# Redesigning a minibinder for a Nonomuraea cupin

The target is a cupin domain-containing protein from Nonomuraea.

Target sequence: MPIVLSPEDVVSHDTDARRIWRLLTPETCGANLGAVAGLVAYKYRSPADEPPAGQLGEGHARAEFYYVTQGAGVVRTPAERLEIAAGQAFVIEAGIPHTIWSDQPDQPVLTFYVSLK

Starting binder sequence: MTPEEIEEIAREAFRRVGYEDDPLARTIIALIVAGARQLGMDREETERMARAFAEAYERYKRR

Predicted structure:
């Protein structure tokens, strides 16, 4: 059966830092694809609230691929602080600590992501 | 756009970087198709996303 899902069809995981919709998973697709996909809205951080390189989130077990659909912001890893914007893609390699946020107070960075399993 | 049109866009992008047949790339292509449909992307957006993912994948594989 073809499956078409939208954000309102799934329960999102909403925290102070971001809101995640897991749209394409083995459960929703009825098949194990070796990856999951969905949307993440990364929330605003002011310059005063940027994390230092030693206080980033834990890395993931596998690589994650992101495409920015809306907004502008920053990807911070121990080695880099990269500005990102709509139309760009980036990869967070397995195990790399990182934090992503919007640099625009009234617009999150919205991404379509693919998280490898 | 039809799923078939989106798939050919994504396959062409991954073909250009030499990874169309890589098993993990095939999974990413399938998810691009599903994602582009769910997000209502037009051809230009789909081509941009597919190329961006393919180039990111190439850098990931060649590291």
């Amino acid at each position: 059966m073809p499956i078409v899902l939208s954000p309102e069809d799934v329960v999102s995981h909403d925290t102070d830092a971001r809101r995640i919709w897991r749209l394409l998973t083995p459960e929703t697709c009825g098949a194990n694809l070796g990856a999951v996909a969905g949307l993440v809205a990364y929330k605003y951080r002011s310059p005063a609230d940027e994390p230092p390189a030693g206080q980033l989130g834990e890395g993931h077990a596998r690589a994650e691929f992101y495409y920015v659909t809306q907004g502008a912001g920053v990807v911070r890893t121990p080695a880099e602080r990269l500005e990102i914007a709509a139309g760009q893609a980036f990869v967070i390699e397995a195990g790399i600590p990182h934090t992503i946020w919007s640099d625009q107070p009234d617009q999150p960075v919205l991404t379509f992501y693919v998280s490898l399993k | 756009m039809t799923p078939e049109e989106i798939e050919e866009i994504a396959r062409e992008a991954f073909r250009r970087v030499g990874y169309e047949d890589d098993p993990l790339a095939r999974t990413i292509i399938a998810l691009i198709v599903a994602g582009a449909r769910q997000l209502g992307m037009d051809r230009e957006e789909t081509e941009r996303m597919a190329r961006a993912f393919a180039e990111a994948y190439e850098r990931y594989k060649r590291r």

Every structure here is predicted, and every binding outcome is inferred from those models rather than measured.

## Step 1: Met49→Phe

Problem: Met49, in the binder's third helix, rests against the target's Tyr67 and Phe112. How does phenylalanine compare?

Solution: The modelled interface improves, and Phe49 enters the working design. It touches the same target residues, although binder Leu31 loses contact with target Ala35, and binder Leu39 with target Phe112. A rigid ring probably fits this aromatic patch better than a flexible chain.

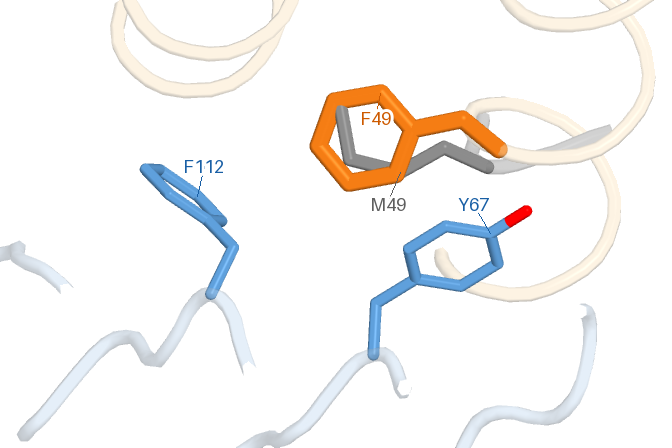
Met49→Phe beside target Tyr67 and Phe112, with the old side chain gray, the new one orange and target residues blue. Here and below, any dashes link polar atoms that lie close in one sampled model; some don't hold up in repeat predictions, and the text doesn't count them.

## Step 2: Ala52→Ser

Problem: One turn along the same helix, binder Ala52 touches target Tyr67. What does adding a hydroxyl do?

Solution: Predicted binding is weaker, so alanine stays. The variant has no reliable modelled position on the target. One possibility is that, among these neighbors, the hydroxyl sheds water without finding a hydrogen-bond partner.

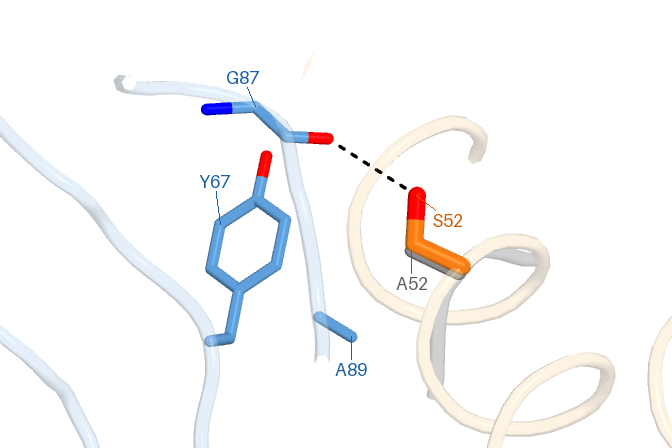
Ala52→Ser near target Tyr67, Gly87 and Ala89.

## Step 3: Ala56→Leu

Problem: Ala56, also in the binder's third helix, only grazes target Phe65, Ala89 and Val91. How does the larger leucine fare?

Solution: The variant is a poorer predicted binder and is set aside. Its placement is uncertain, but the gap may be too shallow for leucine. Light contact need not mean spare room.

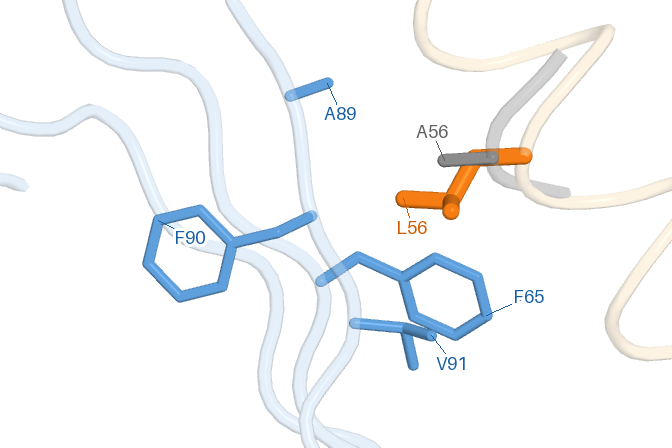
Ala56→Leu with target Phe65, Ala89, Phe90 and Val91.

## Step 4: Leu24→Tyr

Problem: In the binder's second helix, Leu24 lies against target Leu116. What follows from replacing it with tyrosine?

Solution: The replacement is predicted to destabilize the complex, and leucine remains. No dependable arrangement emerges, though a long ring with a polar tip may match the target's leucine less well than another aliphatic chain does.

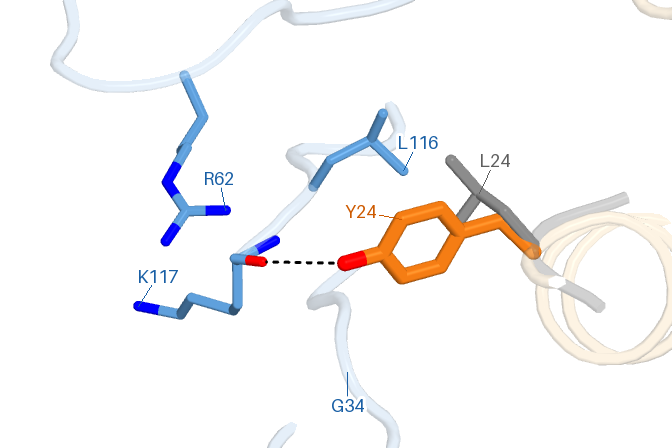
Binder Leu24→Tyr near target Gly34, Arg62, Leu116 and Lys117.

## Step 5: Gly35→Leu + Tyr60→Phe

Problem: Binder Gly35, in the second helix, brushes target Phe112. Binder Tyr60, in the third, meets target Ala63, Phe65, Val91 and Leu116. What happens when one gains a side chain and the other loses its hydroxyl?

Solution: Predicted binding is much weaker, and neither replacement is kept. The new contacts cannot be established. Leucine might crowd a close approach that glycine permits, or the hydroxyl might matter, but this step cannot separate the two.

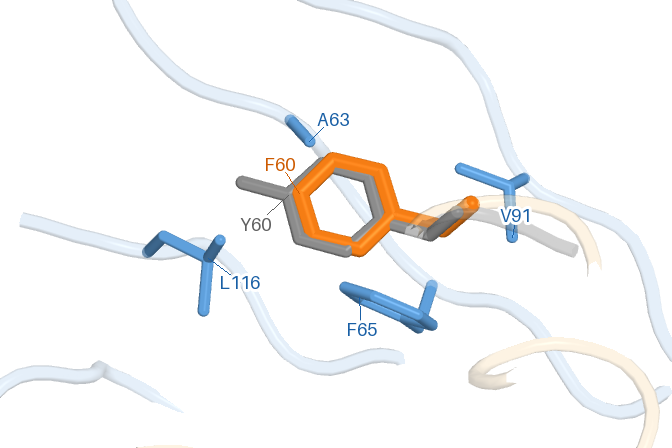
Tyr60→Phe among target Ala63, Phe65, Val91 and Leu116.

## Step 6: Arg63→Gln

Problem: The binder's terminal Arg63 lies against target Glu93 and forms a salt bridge with it. What is the effect of neutral glutamine?

Solution: Predicted binding is essentially unchanged, and the working design retains arginine. Glutamine hydrogen-bonds to the same glutamate. That bond may compensate, or a salt bridge at a presumably mobile chain end may contribute little to begin with.

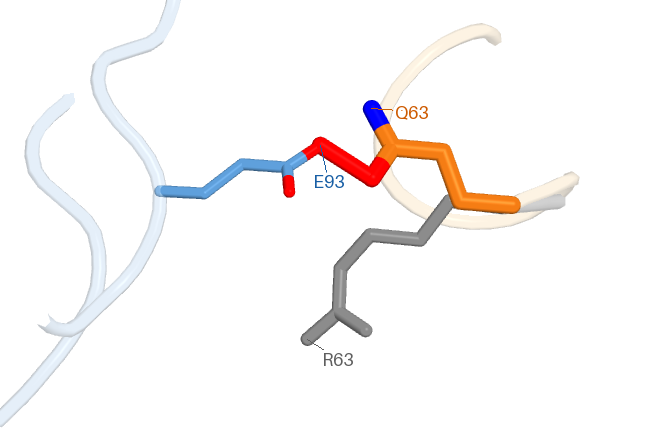
Arg63→Gln beside target Glu93.

## Step 7: Ile28→Lys

Problem: Ile28, in the binder's second helix, makes light contact with target Val114 in the working design. How does lysine do here?

Solution: It makes a far poorer predicted binder, so isoleucine stays. The model cannot place the variant reliably. Lysine probably brings a charge into nonpolar surroundings, which can be costly even where the original contact is slight.

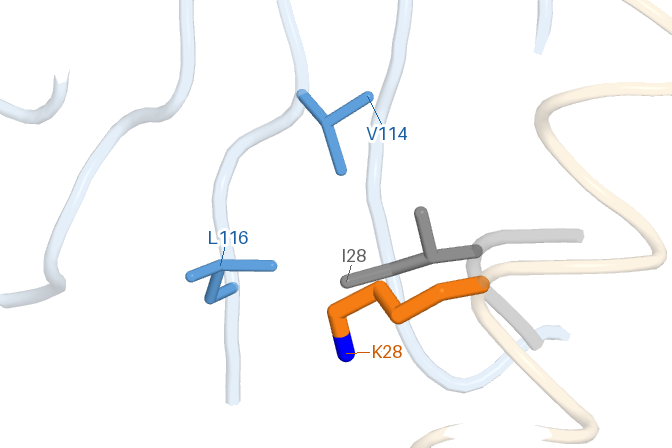
Ile28→Lys near target Val114 and Leu116.

## Step 8: Phe53→Trp

Problem: From the third helix, binder Phe53 reaches Phe65, Tyr66, Tyr67, Phe112 and Val114 on the target's strands. What does a larger aromatic group do?

Solution: The modelled interface deteriorates, and the replacement is dropped. Without a trustworthy structure the reason is tentative, but tryptophan's fused rings may exceed the space between helix and sheet.

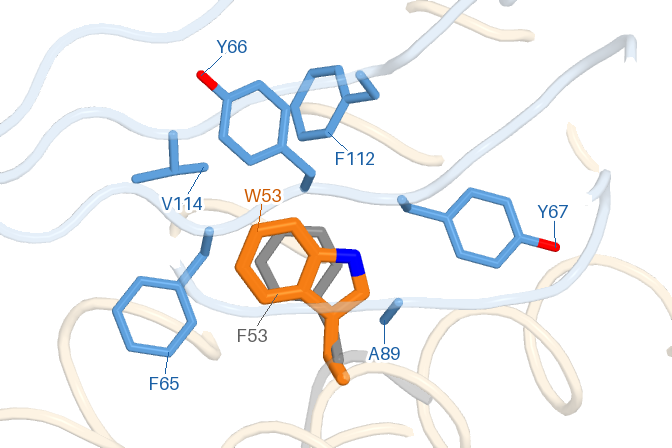
Phe53→Trp with target Phe65, Tyr66, Tyr67, Phe112 and Val114.

## Step 9: Gln38→Ile

Problem: Binder Gln38, in the second helix, hydrogen-bonds to the backbone of target Leu5 and touches target Leu23. How does nonpolar isoleucine compare?

Solution: Predicted binding is much stronger, and Ile38 joins the working design. The hydrogen bond is gone, but isoleucine nestles among target Leu5, Leu23 and Leu24. Covering this leucine cluster is probably worth more than a bond that water could also supply.

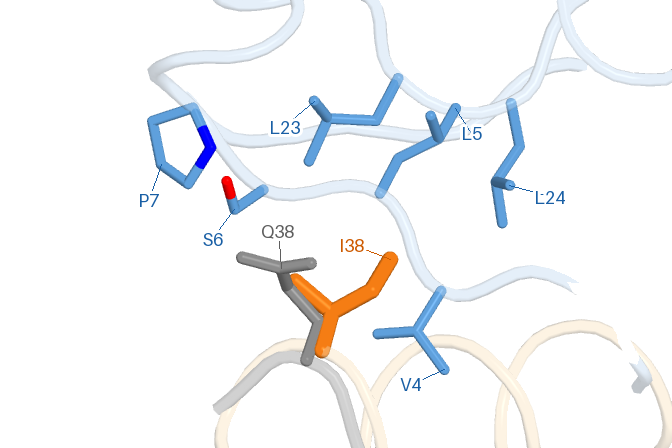
Gln38→Ile beside target Leu5, Leu23 and Leu24.

## Step 10: Ala52→Ser + Phe53→Met

Problem: In the binder's third helix, Ala52 touches target Tyr67, while its neighbor Phe53 now contacts target Phe65, Tyr66, Tyr67, Ala89 and Val114. What results from replacing both?

Solution: The pair is predicted to stabilize the complex, and both are carried forward. Both new residues touch target Tyr67. Ser52 also hydrogen-bonds to the backbone of target Gly87, which binder Arg48 now contacts too.

Serine alone was unfavorable in step 2, so context appears to matter. Flexible methionine may let the helix settle where the hydroxyl finds a partner. However, binder Ile38 has also arrived since then, and methionine is not tested alone, so neither replacement can take sole credit.

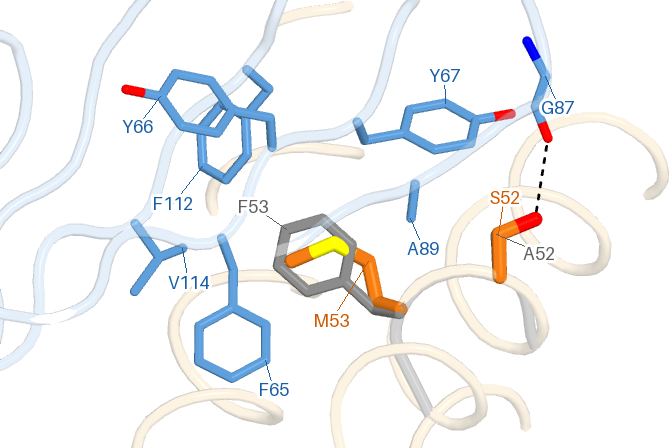
Ala52→Ser + Phe53→Met with target Phe65, Tyr67, Gly87 and Ala89.

## Step 11: Phe49→Met

Problem: Binder Phe49 still lies against target Tyr67 and Phe112. With its helix altered nearby, how does the original methionine perform?

Solution: The modelled interface deteriorates sharply, and Phe49 stays. Methionine keeps target Tyr67 but no longer reaches Phe112, suggesting that the ring's value lies in spanning both aromatic residues.

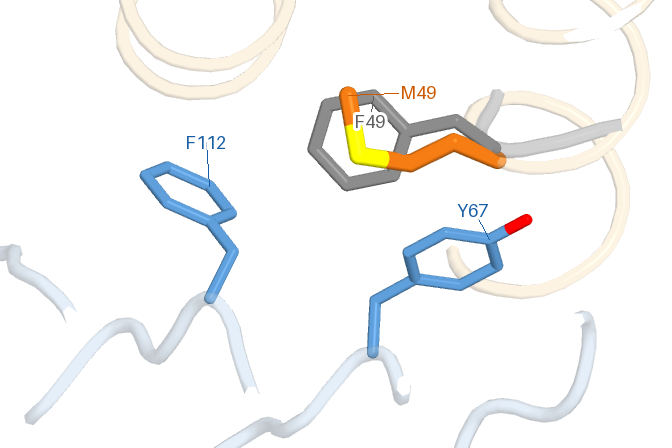
Phe49→Met beside target Tyr67 and Phe112.

## Step 12: Leu39→Phe

Problem: Late in the second helix, the binder's Leu39 touches the target's own Leu39. What does phenylalanine do in this binder position?

Solution: The result is a much poorer predicted binder, and leucine is retained. The ring keeps target Leu39 and adds target Thr69, Leu110 and Phe112, so the contacts do not explain the outcome. Crowding is possible, since touching more residues does not guarantee a comfortable fit.

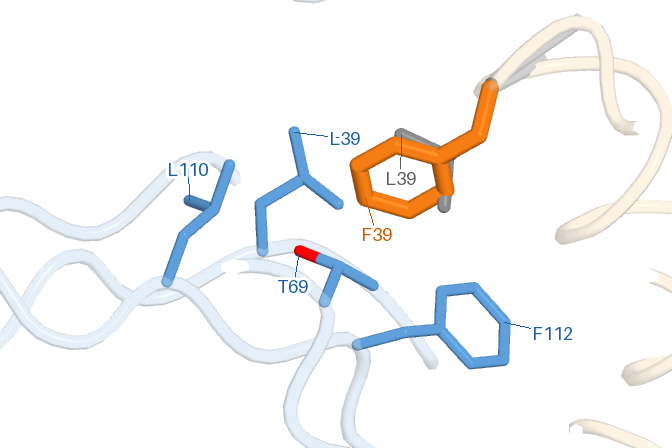
Binder Leu39→Phe among target Leu39, Thr69, Leu110 and Phe112.

## Step 13: Met53→Asp

Problem: Met53, midway along the binder's third helix, leans on target Tyr67. How does the complex respond to aspartate?

Solution: Aspartate is predicted to destabilize it severely, so methionine remains. No clear binding arrangement is found. A short, charged side chain would probably lose its surrounding water against this aromatic surface and get little in return.

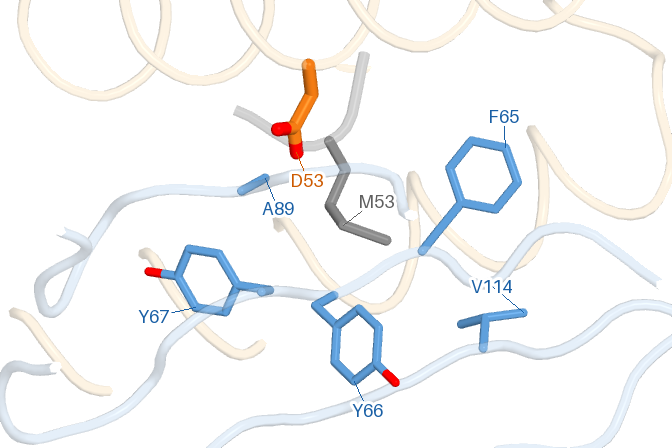
Met53→Asp near target Phe65, Tyr66, Tyr67, Ala89 and Val114.

## Step 14: Ala56→Trp

Problem: In the working design, binder Ala56 now sits against Ala89 and Phe90 on a target strand. What is the effect of tryptophan?

Solution: Predicted binding is far weaker, and alanine is kept. The variant's contacts are uncertain, but together with leucine in step 3, the result suggests that the helix passes too close to the target for a bulky side chain.

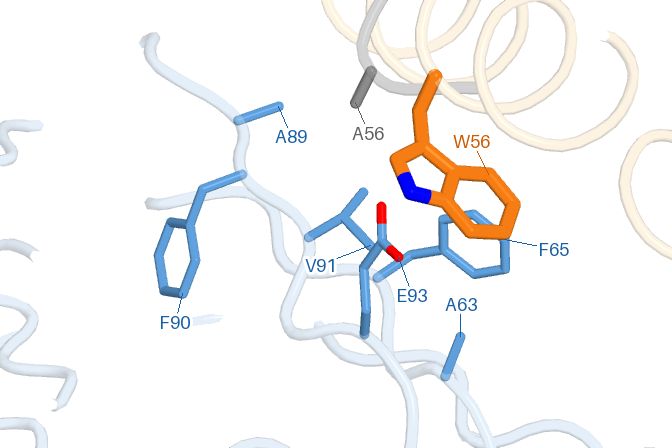
Ala56→Trp with target Phe65, Ala89, Phe90 and Val91.

## Step 15: Thr27→Glu + Phe49→Met

Problem: Binder Thr27, in the second helix, skims target Leu33 and Ala35, while binder Phe49 meets target Tyr67 and Phe112. How do these replacements fare together?

Solution: The modelled interface deteriorates greatly, and both are discarded. Glu27 only brushes target Gly34 and Ala35, and Met49 again misses target Phe112, although binder Leu31 gains target Ala35. Step 11 shows that methionine could account for the decline by itself, leaving glutamate's effect unresolved.

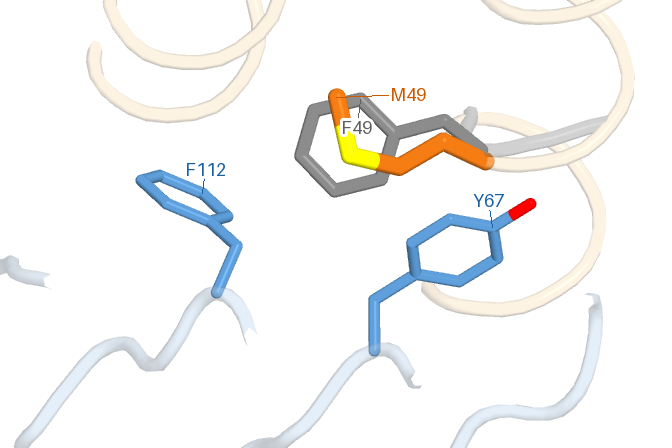
Phe49→Met near target Tyr67 and Phe112.

## Step 16: Ala56→Trp + Arg63→Leu

Problem: Binder Ala56 contacts target Ala89 and Phe90, and the binder's terminal Arg63 forms its salt bridge with target Glu93. What happens with tryptophan and leucine in their places?

Solution: This is a far poorer predicted binder, and the working design stands. The complex cannot be modelled with confidence. Tryptophan alone caused a large setback in step 14 and is the likely cause, so little can be concluded about leucine.

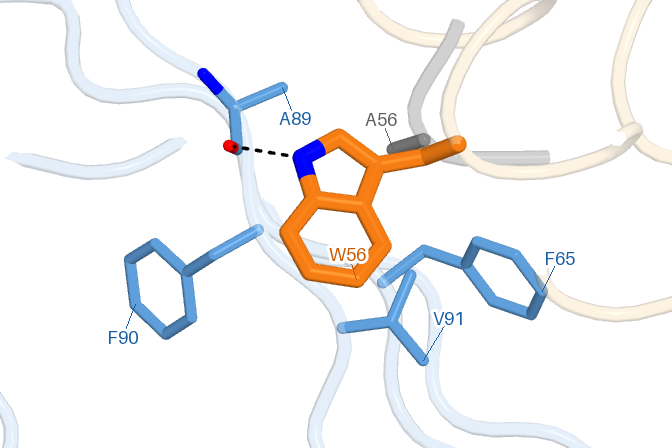
Ala56→Trp beside target Phe65, Ala89, Phe90 and Val91.

## Step 17: Ser52→Leu

Problem: From the third helix, binder Ser52 touches target Tyr67 and hydrogen-bonds to the backbone of target Gly87. How does leucine compare?

Solution: Leucine is predicted to destabilize the complex greatly, so serine stays. The new side chain contacts target Gln88 instead, and the hydrogen bond disappears. Binder Met53 shifts from target Tyr67 to Phe65, while binder Ala56 and Tyr60 lose target Ala89 and Val91, respectively. The added bulk seems to disturb the seating of the whole helix.

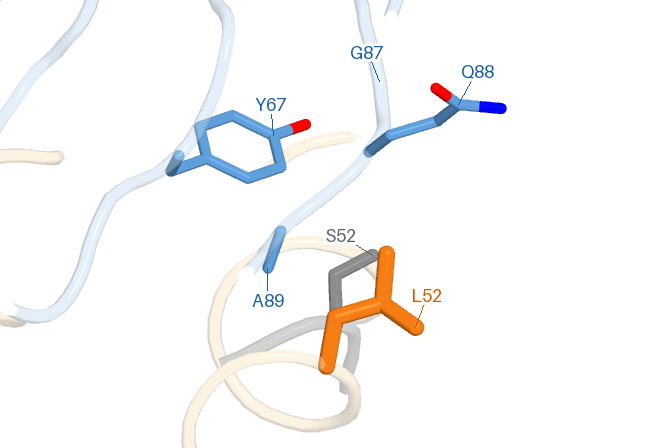
Ser52→Leu with target Tyr67, Gly87, Gln88 and Ala89.

## Step 18: Leu31→Phe

Problem: In the middle of the second helix, binder Leu31 contacts target Leu24, Ala37 and Val114. What does phenylalanine do here?

Solution: Predicted binding is stronger, and the working design takes on Phe31. The ring keeps those partners and extends to target Leu33, Ala35 and Val36, while binder Ile28 settles against target Val114. The target's small alanines probably leave a shallow hollow that a flat ring can fill.

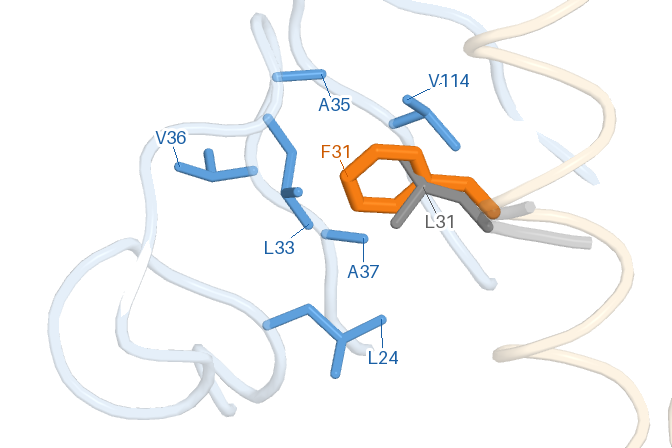
Leu31→Phe among target Leu24, Leu33, Ala35, Val36, Ala37 and Val114.

## Step 19: Phe31→Met + Phe49→Met

Problem: Binder Phe31 covers target Leu24, Leu33, Ala35, Val36, Ala37 and Val114, and binder Phe49 meets target Tyr67 and Phe112. What if both become methionine?

Solution: Predicted binding is much weaker, so both rings stay. Met31 loses only target Val36, and Met49 loses target Phe112. Binder Ile28 and Met53 part from target Val114 and Ala89, respectively, while binder Ala34 gains target Leu24. Because Phe49→Met was very costly alone, the share due to Met31 is unclear.

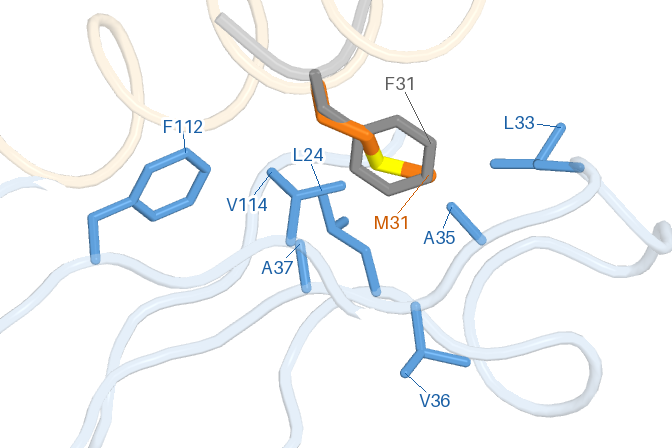
Phe31→Met with target Leu24, Leu33, Ala35, Val36, Ala37 and Val114.

## The final design and what the target favors

The best design is the one from step 18, carrying Leu31→Phe + Gln38→Ile + Met49→Phe + Ala52→Ser + Phe53→Met. It is a far better predicted binder than the start, and its interface is modelled with confidence.

Final binder sequence: MTPEEIEEIAREAFRRVGYEDDPLARTIIAFIVAGARILGMDREETERFARSMAEAYERYKRR

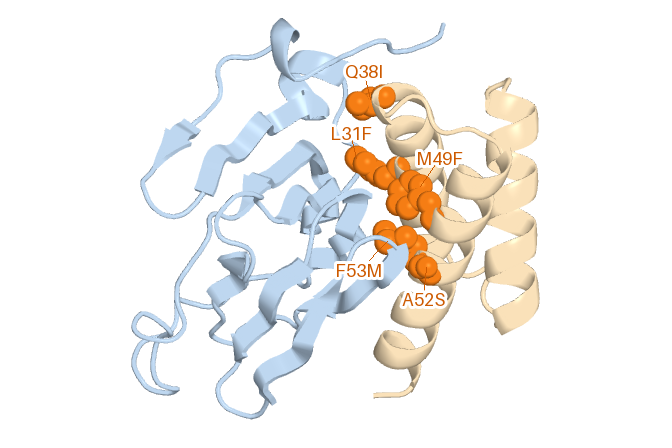
The final complex, with the target pale blue, the binder pale orange and side chains that differ from the start as orange spheres.

The predictions favor a largely hydrophobic face, formed by the binder's second and third helices and laid across the target's strands. The best-supported choices are an aromatic ring at binder position 31 over target Ala35 and Ala37, a branched nonpolar side chain at 38 against target Leu5, Leu23 and Leu24, and phenylalanine at 49 spanning target Tyr67 and Phe112.

Around these, the models prefer aliphatic residues at binder positions 24, 28 and 39, and small alanine at 56. Serine at 52, bonded to the backbone of target Gly87, is favored in combination with methionine at 53. Binder Tyr60 extends the interface over target Phe65 and Val91, though its role is not isolated, and binder position 63 accepts arginine or glutamine.

The predictions argue against lysine at binder position 28 and aspartate at 53, where charges would face nonpolar surface, and against returning to methionine at 49. They also disfavor the bulkier replacements tried at 24, 39, 52, 53 and 56, suggesting that added size helps only where the target leaves room for it.